Student: The target is a DUF302 domain-containing protein from Archaea: MYGHKKQIDAGFEETVSRTKEALKAEGFGILTEIDVKATLKKKLDVEWDKYIILGACNPPFAYKALQAEKEIGLMLPCNVIVYEESGRVFVSAILPTQAMGMIDNPELKDIAVQVEEKLKKTIDNV

The starting minibinder is: GSSSEEDKKFFKEQMKELKKLGKKLKKKGFSKKQIAYIGMNRLARILAAVDLDDETKEEGREFFKELIKAA

In silico complex, binder last:
Amino acid sequence: MYGHKKQIDAGFEETVSRTKEALKAEGFGILTEIDVKATLKKKLDVEWDKYIILGACNPPFAYKALQAEKEIGLMLPCNVIVYEESGRVFVSAILPTQAMGMIDNPELKDIAVQVEEKLKKTIDNV
Amino acid sequence: GSSSEEDKKFFKEQMKELKKLGKKLKKKGFSKKQIAYIGMNRLARILAAVDLDDETKEEGREFFKELIKAA
Repeated sequence: MYGHKKQIDAGFEETVSRTKEALKAEGFGILTEIDVKATLKKKLDVEWDKYIILGACNPPFAYKALQAEKEIGLMLPCNVIVYEESGRVFVSAILPTQAMGMIDNPELKDIAVQVEEKLKKTIDNV
Repeated sequence: GSSSEEDKKFFKEQMKELKKLGKKLKKKGFSKKQIAYIGMNRLARILAAVDLDDETKEEGREFFKELIKAA
């Protein structure tokens, strides 16, 4: 499991709005937004439950991470998802320290820990 | 149009790359569910960037079914 997950006692659309607000409160901007249900229906004519991918970026940390390790750009921006499953709504954020495995660059490791703490706080405050 | 033909080529290449990624992740010990999740997220990003004709949509649909079946 590579994410920090929480069930939200609210509708999907309200949860997406609250997630964006919680991300903003922790200094994250949203660089990408993909409505997976709409995309699958439009592009493949496949029905899917409500599911959105938010690409979240905290610019100071992203800048420091890219300076420490250019290849980290392959792992950015951080994914935060909101989805509906069996009538329940969930929000989940990537945990950088778990998703990246062992990081042998001390500066990048420290950045990943700090980003992770902010993402956990984001999810806890949705 | 001509961008539609480039999109089809790009999409088909991306499906091949996703299959390779899936095999690599399996070798590294990722679960079927983890591989399907990663694949679905990447496929959604690729689909958002392309326009496909009906034939290529059907190929994408079959690929999606195989991807989710692994979960």

Every structure and outcome here is a computed prediction, with nothing measured in a lab. What do Q34F and A44M, in the binder's second helix, do in the first round?

Tutor: They are expected to enhance affinity, and both carry forward. Ala44 touches only the target's Val36, whereas methionine also reaches Ile34, Thr39 and Leu40. Phe34 keeps the glutamine's contact with target Tyr2 and adds Met75 and Ala99. Both probably cover more nonpolar surface, though their contributions can't be separated.

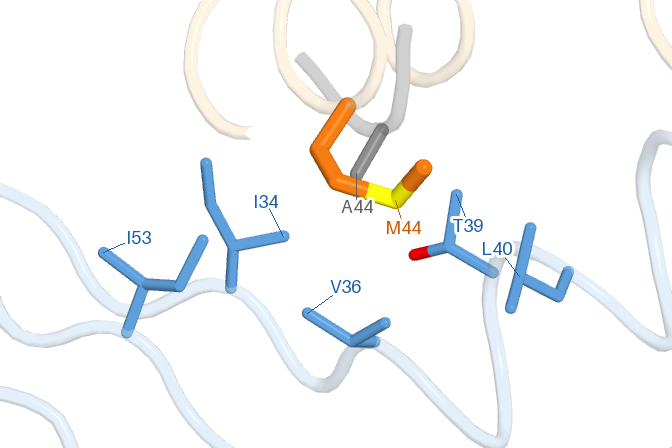
A44M beside target Ile34, Val36, Thr39, Leu40 and Ile53, with the old side chain gray, the new one orange and target residues blue. The close-ups each come from a single predicted structure, whose polar contacts are dashed; the text goes by what most predictions agree on, which may be fewer bonds.

Student: What about K69R, in the third helix?

Tutor: Predicted affinity is essentially unchanged, so Lys69 stays. Neither of these positively charged side chains makes a lasting contact with the target.

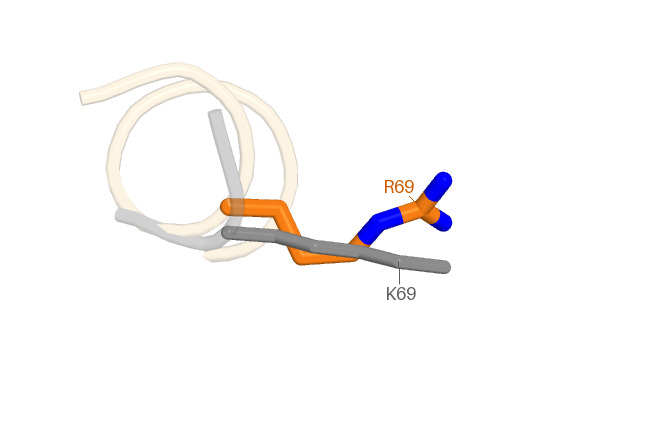
K69R, with no target residue near enough to draw.

Student: And N41T, L47Y and F64D together?

Tutor: That design is predicted to bind far more weakly and is dropped. It has no reliable placement on the target, so only the old contacts offer clues. Asn41 hydrogen-bonds to target Asn79, Leu47 lies against target Thr39, Lys43 and Leu44, and Phe64 rests on target Leu40 and Trp48. A charged aspartate would plausibly suit that last, greasy patch poorly, but any of the three could contribute.

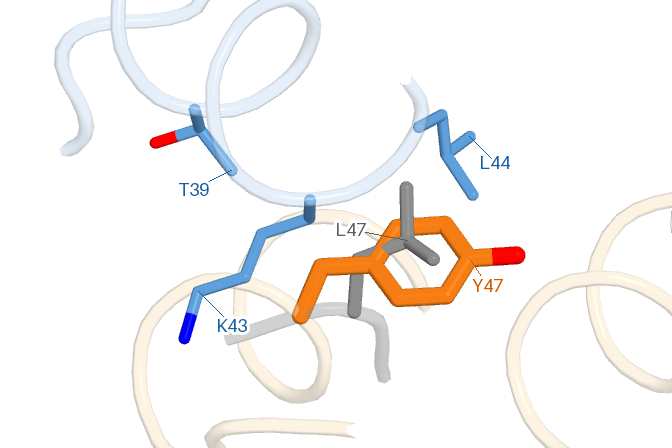
L47Y with target Thr39, Lys43 and Leu44.

Student: How does F34Y with F64L fare?

Tutor: Affinity is expected to stay about level, and neither is kept. Tyr34 trades target Tyr2 for Ile94 while retaining Met75 and Ala99. The smaller Leu64 still meets target Leu40 but loses Trp48. An aromatic ring and a nonpolar side chain remain, which may be why the pair is tolerated.

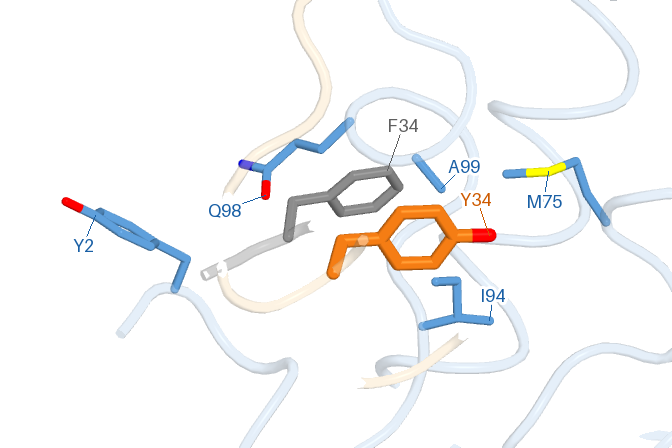
F34Y with target Tyr2, Met75, Ile94, Gln98 and Ala99.

Student: What happens with I68R, in the third helix?

Tutor: It makes no real difference to predicted affinity, and Ile68 remains. Arginine leans on target Trp48 as isoleucine does, so this contact seems to accept a long, charged side chain too.

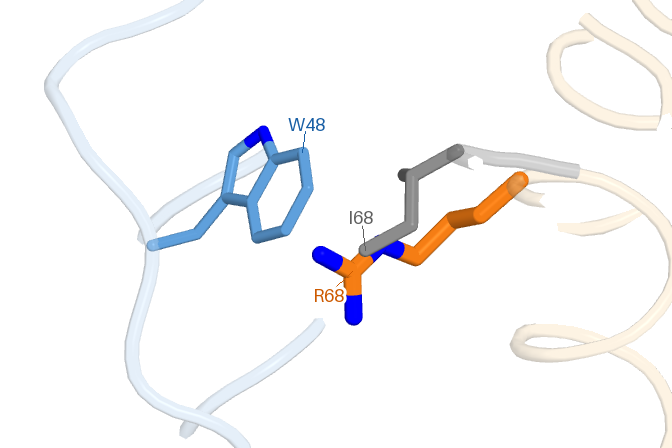
I68R with target Trp48.

Student: What comes of S31G, in the loop before the second helix, with L47Q?

Tutor: The pair is expected to reduce affinity and is set aside. Glycine removes the side chain of Ser31, a residue that hydrogen-bonds to target Tyr2, and glutamine puts a polar amide where Leu47 meets target Leu44. Either might matter, but the modelled complex is too uncertain to show new contacts.

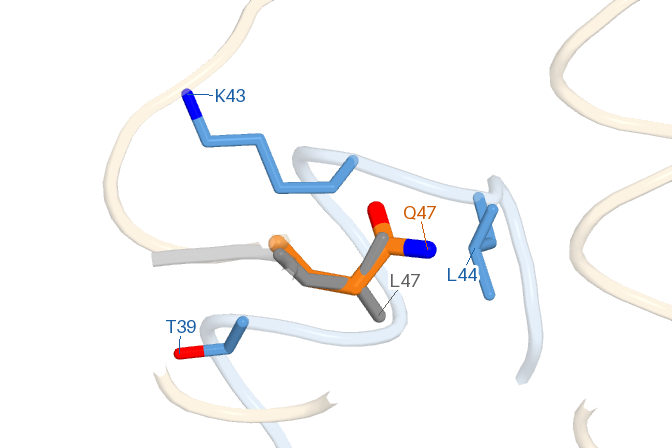
L47Q with target Thr39, Lys43 and Leu44.

Student: And if L47Y comes with F34I?

Tutor: The binder is predicted to bind more weakly, so neither stays. Again its position on the target is unclear. Isoleucine lacks the ring that spans target Tyr2, Met75 and Ala99, and tyrosine may be too bulky for Leu47's place. These rounds suggest that Leu47 matters, although it never changes alone.

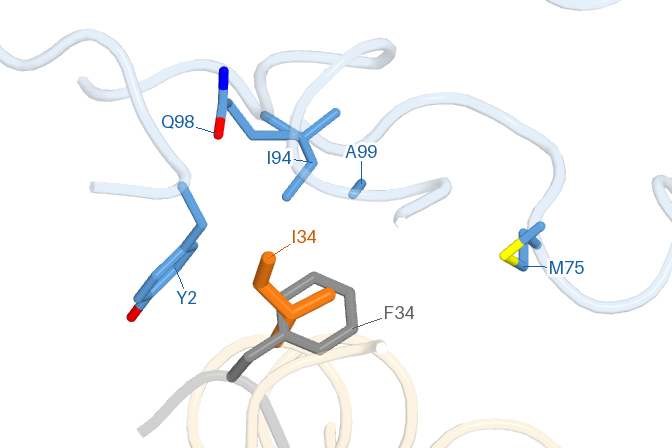
F34I with target Tyr2, Met75, Ile94, Gln98 and Ala99.

Student: What does N41P do, within the second helix?

Tutor: This substitution is expected to enhance affinity, and it joins the best design so far. Asparagine's hydrogen bond to target Asn79 gives way to proline packing against target Ile53. The binder's Met40 also reaches Ile53, and its Tyr37 hydrogen-bonds to the backbone of Asn79. Proline often disrupts helices, but here its compact nonpolar ring may let this stretch settle against the target's strands.

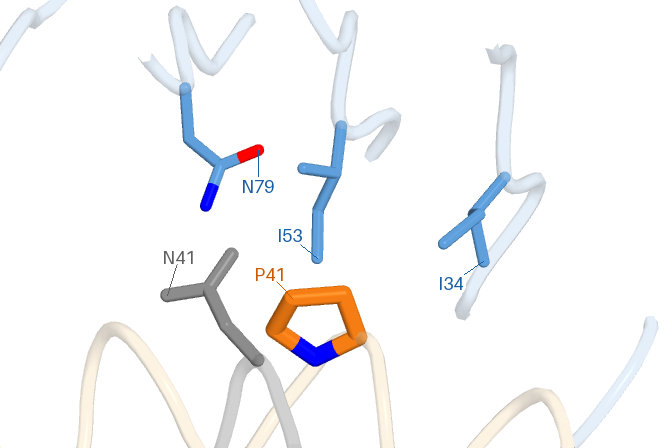
N41P with target Ile34, Ile53 and Asn79.

Student: How about M40I next door, with R61Q in the third helix?

Tutor: Weaker binding is predicted, so both are discarded. Gln61 preserves arginine's contacts with target Leu44 and Val46, including the hydrogen bond to Leu44's backbone. Ile40, however, loses methionine's contact with target Ile53 and finds no stable replacement. That points tentatively to isoleucine's shorter reach.

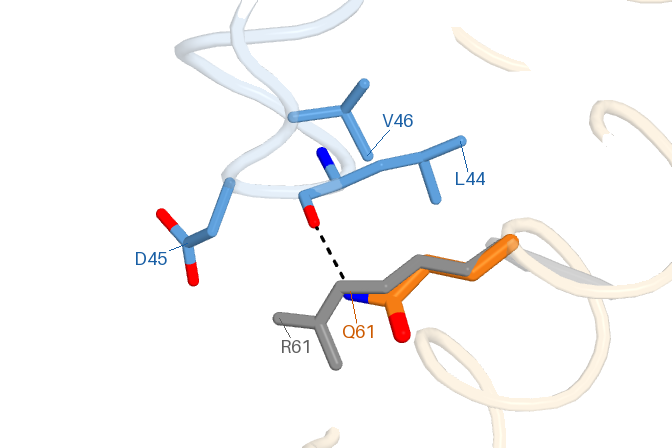
R61Q with target Leu44, Asp45 and Val46.

Student: What about P41A and M44L?

Tutor: They are expected to reduce affinity sharply and aren't kept. No dependable bound arrangement emerges. Pro41 sits on target Ile53, while Met44 stretches across target Ile34, Val36, Thr39 and Leu40. Alanine is smaller and leucine is branched, so I infer that shape matters here as well as hydrophobicity, without knowing which substitution costs more.

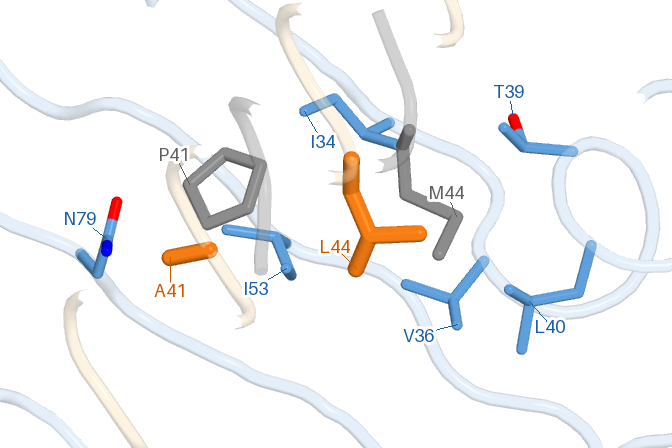
M44L and P41A with target Ile34, Val36, Thr39, Leu40, Ile53 and Asn79.

Student: And F34W with I38Y, a helical turn apart?

Tutor: Predicted affinity hardly moves, so the best design so far stands. Compared with Phe34, tryptophan gains target Tyr2 and Gln98, keeps Ile94 and Ala99, and gives up Met75. Tyr38 touches target Met75 just as isoleucine does. The extra bulk seems to redistribute the packing without improving it.

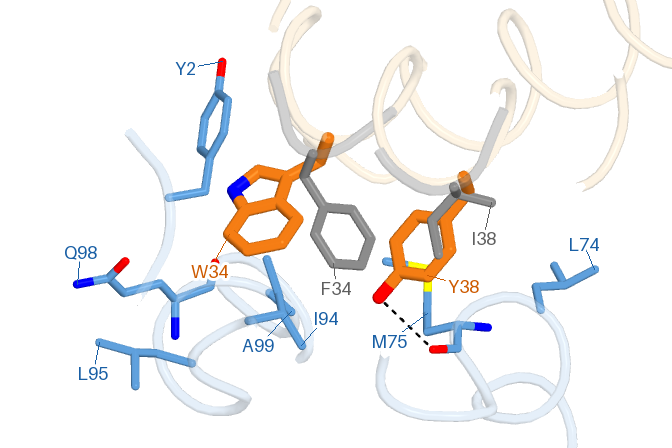
F34W and I38Y with target Tyr2, Met75, Ile94, Gln98 and Ala99 among their neighbours.

Student: What follows from R42K and L43F, also in the second helix?

Tutor: The design is predicted to bind more tightly, and both carry forward. The contacts don't explain why. Arg42 hydrogen-bonds to the backbone of target Leu74, which lysine merely grazes. Leu43 has no persistent partner on the target, and phenylalanine only brushes target Leu44.

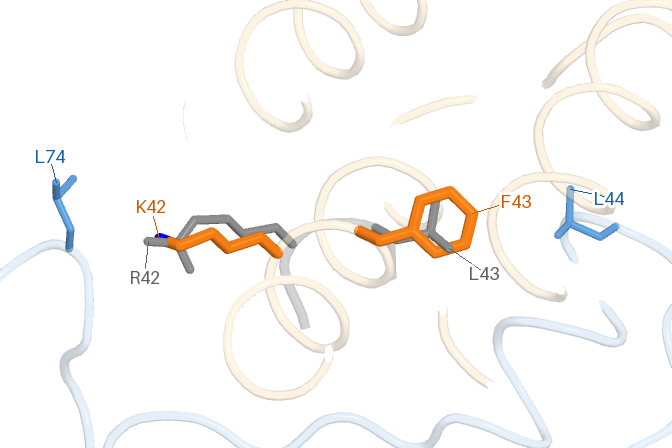
R42K and L43F with target Leu44 and Leu74.

Student: How do G29Q in the first loop and K57R and F64Y in the third helix fare?

Tutor: Much weaker binding is predicted, and all three are dropped. Lys57 forms a salt bridge with target Asp45, which arginine loses despite its matching charge, lying against target Lys43 and Leu44. Tyr64 keeps target Leu40 but loses Trp48, and Gln29 lacks glycine's faint contact with target Met102. The lost salt bridge and aromatic packing are possible causes, but neither is isolated.

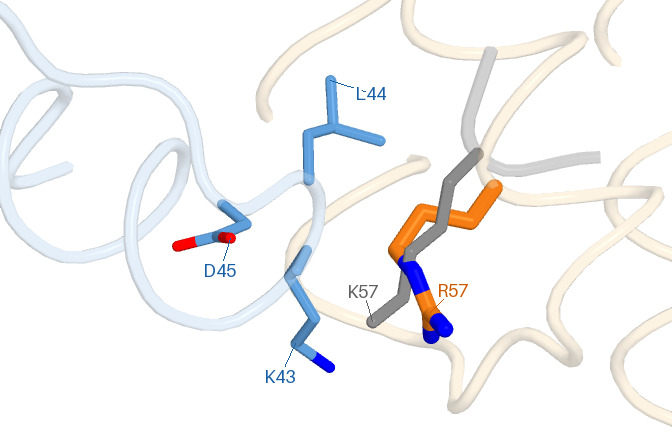
K57R with target Lys43, Leu44 and Asp45.

Student: What about M40F, F64L and I68K?

Tutor: Together they are expected to enhance affinity, giving a new best design so far. Where Met40 meets only target Ile53, phenylalanine also reaches Val36, Trp48 and Tyr51. Leu64 retains the contacts with target Leu40 and Trp48, and Lys68 takes over isoleucine's contact with Trp48. A ring filling that nonpolar, aromatic patch is an attractive explanation, though the credit belongs to the set.

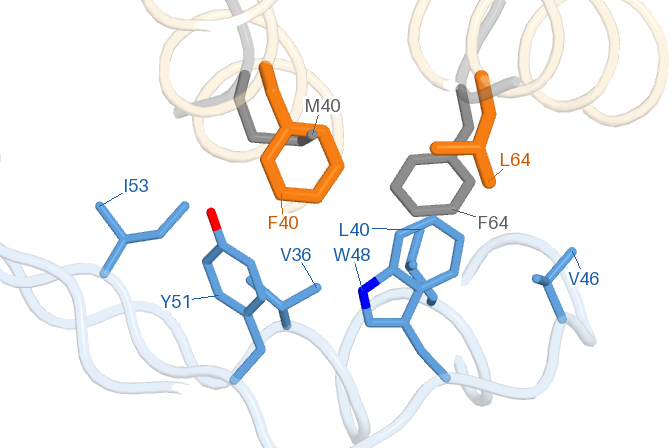
M40F and F64L with target Val36, Leu40, Val46, Trp48, Tyr51 and Ile53.

Student: And L52V, in the loop before the third helix?

Tutor: It is predicted to bind about as tightly, so Leu52 stays. Valine touches target Lys43, whereas leucine has no consistent contact, and the backbones of binder Leu47 and Ala48 gain hydrogen bonds to that lysine. Losses elsewhere, such as Leu47's contact with target Thr39, may offset this.

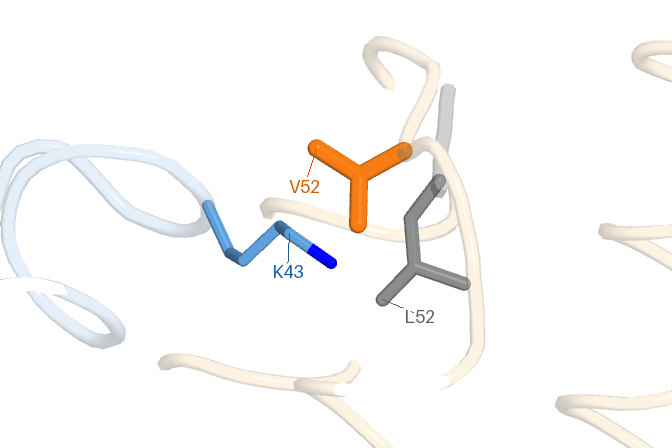
L52V with target Lys43.

Student: What does K57N do alone?

Tutor: It is expected to reduce affinity, so Lys57 is retained. Both residues lie against target Leu44, and asparagine even adds a hydrogen bond to the backbone of target Lys43, so the contacts leave this unexplained. Removing a positive charge near target Asp45 might matter, but the best design so far shows no steady salt bridge there.

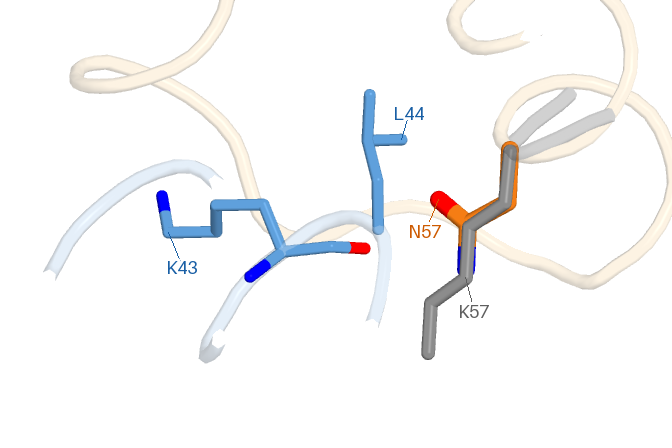
K57N with target Lys43 and Leu44.

Student: How about F34Q, R45N and L64F?

Tutor: That combination is predicted to bind more weakly and isn't adopted. Phe34 rests on target Tyr2, Gln98 and Ala99, while glutamine only skims the first two. Arg45, in the second helix, lies against target Ile34 and Pro77 and hydrogen-bonds to Asn79, whereas the shorter asparagine scarcely reaches Ile34. Phe64 keeps leucine's partners and adds target Val46, making the other two substitutions likelier causes.

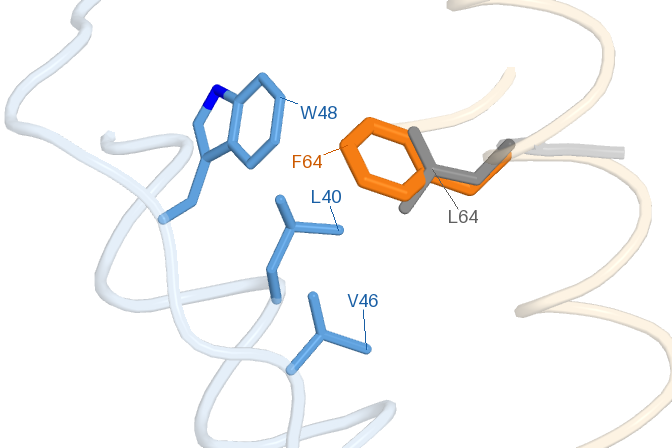
L64F with target Leu40, Val46 and Trp48.

Student: Which design is best overall?

Tutor: The one carrying Q34F, M40F, N41P, R42K, L43F, A44M, F64L and I68K. It is predicted to bind far more tightly than the start, with a confidently modelled interface: GSSSEEDKKFFKEQMKELKKLGKKLKKKGFSKKFIAYIGFPKFMRILAAVDLDDETKEEGREFLKELKKAA

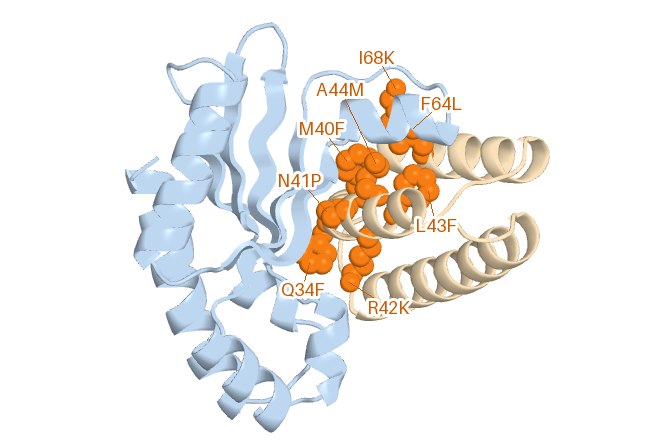
The whole final complex, with the target pale blue, the binder pale orange and side chains that differ from the start as orange spheres.

Student: So what does this target want from a binder?

Tutor: The predictions favor a second helix with well-fitted nonpolar side chains. That means an aromatic ring at 34 against target Tyr2 and Ala99, phenylalanine at 40 beside target Trp48 and Tyr51, proline at 41 on target Ile53, and methionine at 44 across target Ile34, Val36 and Leu40. Of these, only proline's benefit is shown by a lone substitution.

They also favor keeping Arg45, which reaches target Asn79, and Leu47, by target Lys43 and Leu44. In the third helix, lysine is preferred at 57, Arg61 holds the backbone of target Leu44, and leucine or phenylalanine at 64 covers target Leu40. Position 68 accepts isoleucine, arginine or lysine against target Trp48.

The predictions argue against asparagine at 57. With less certainty, since these come in combinations, they also discourage losing the ring at 34, branched side chains at 40 or 44, shortening Arg45, tyrosine or glutamine at 47, and aspartate or tyrosine at 64.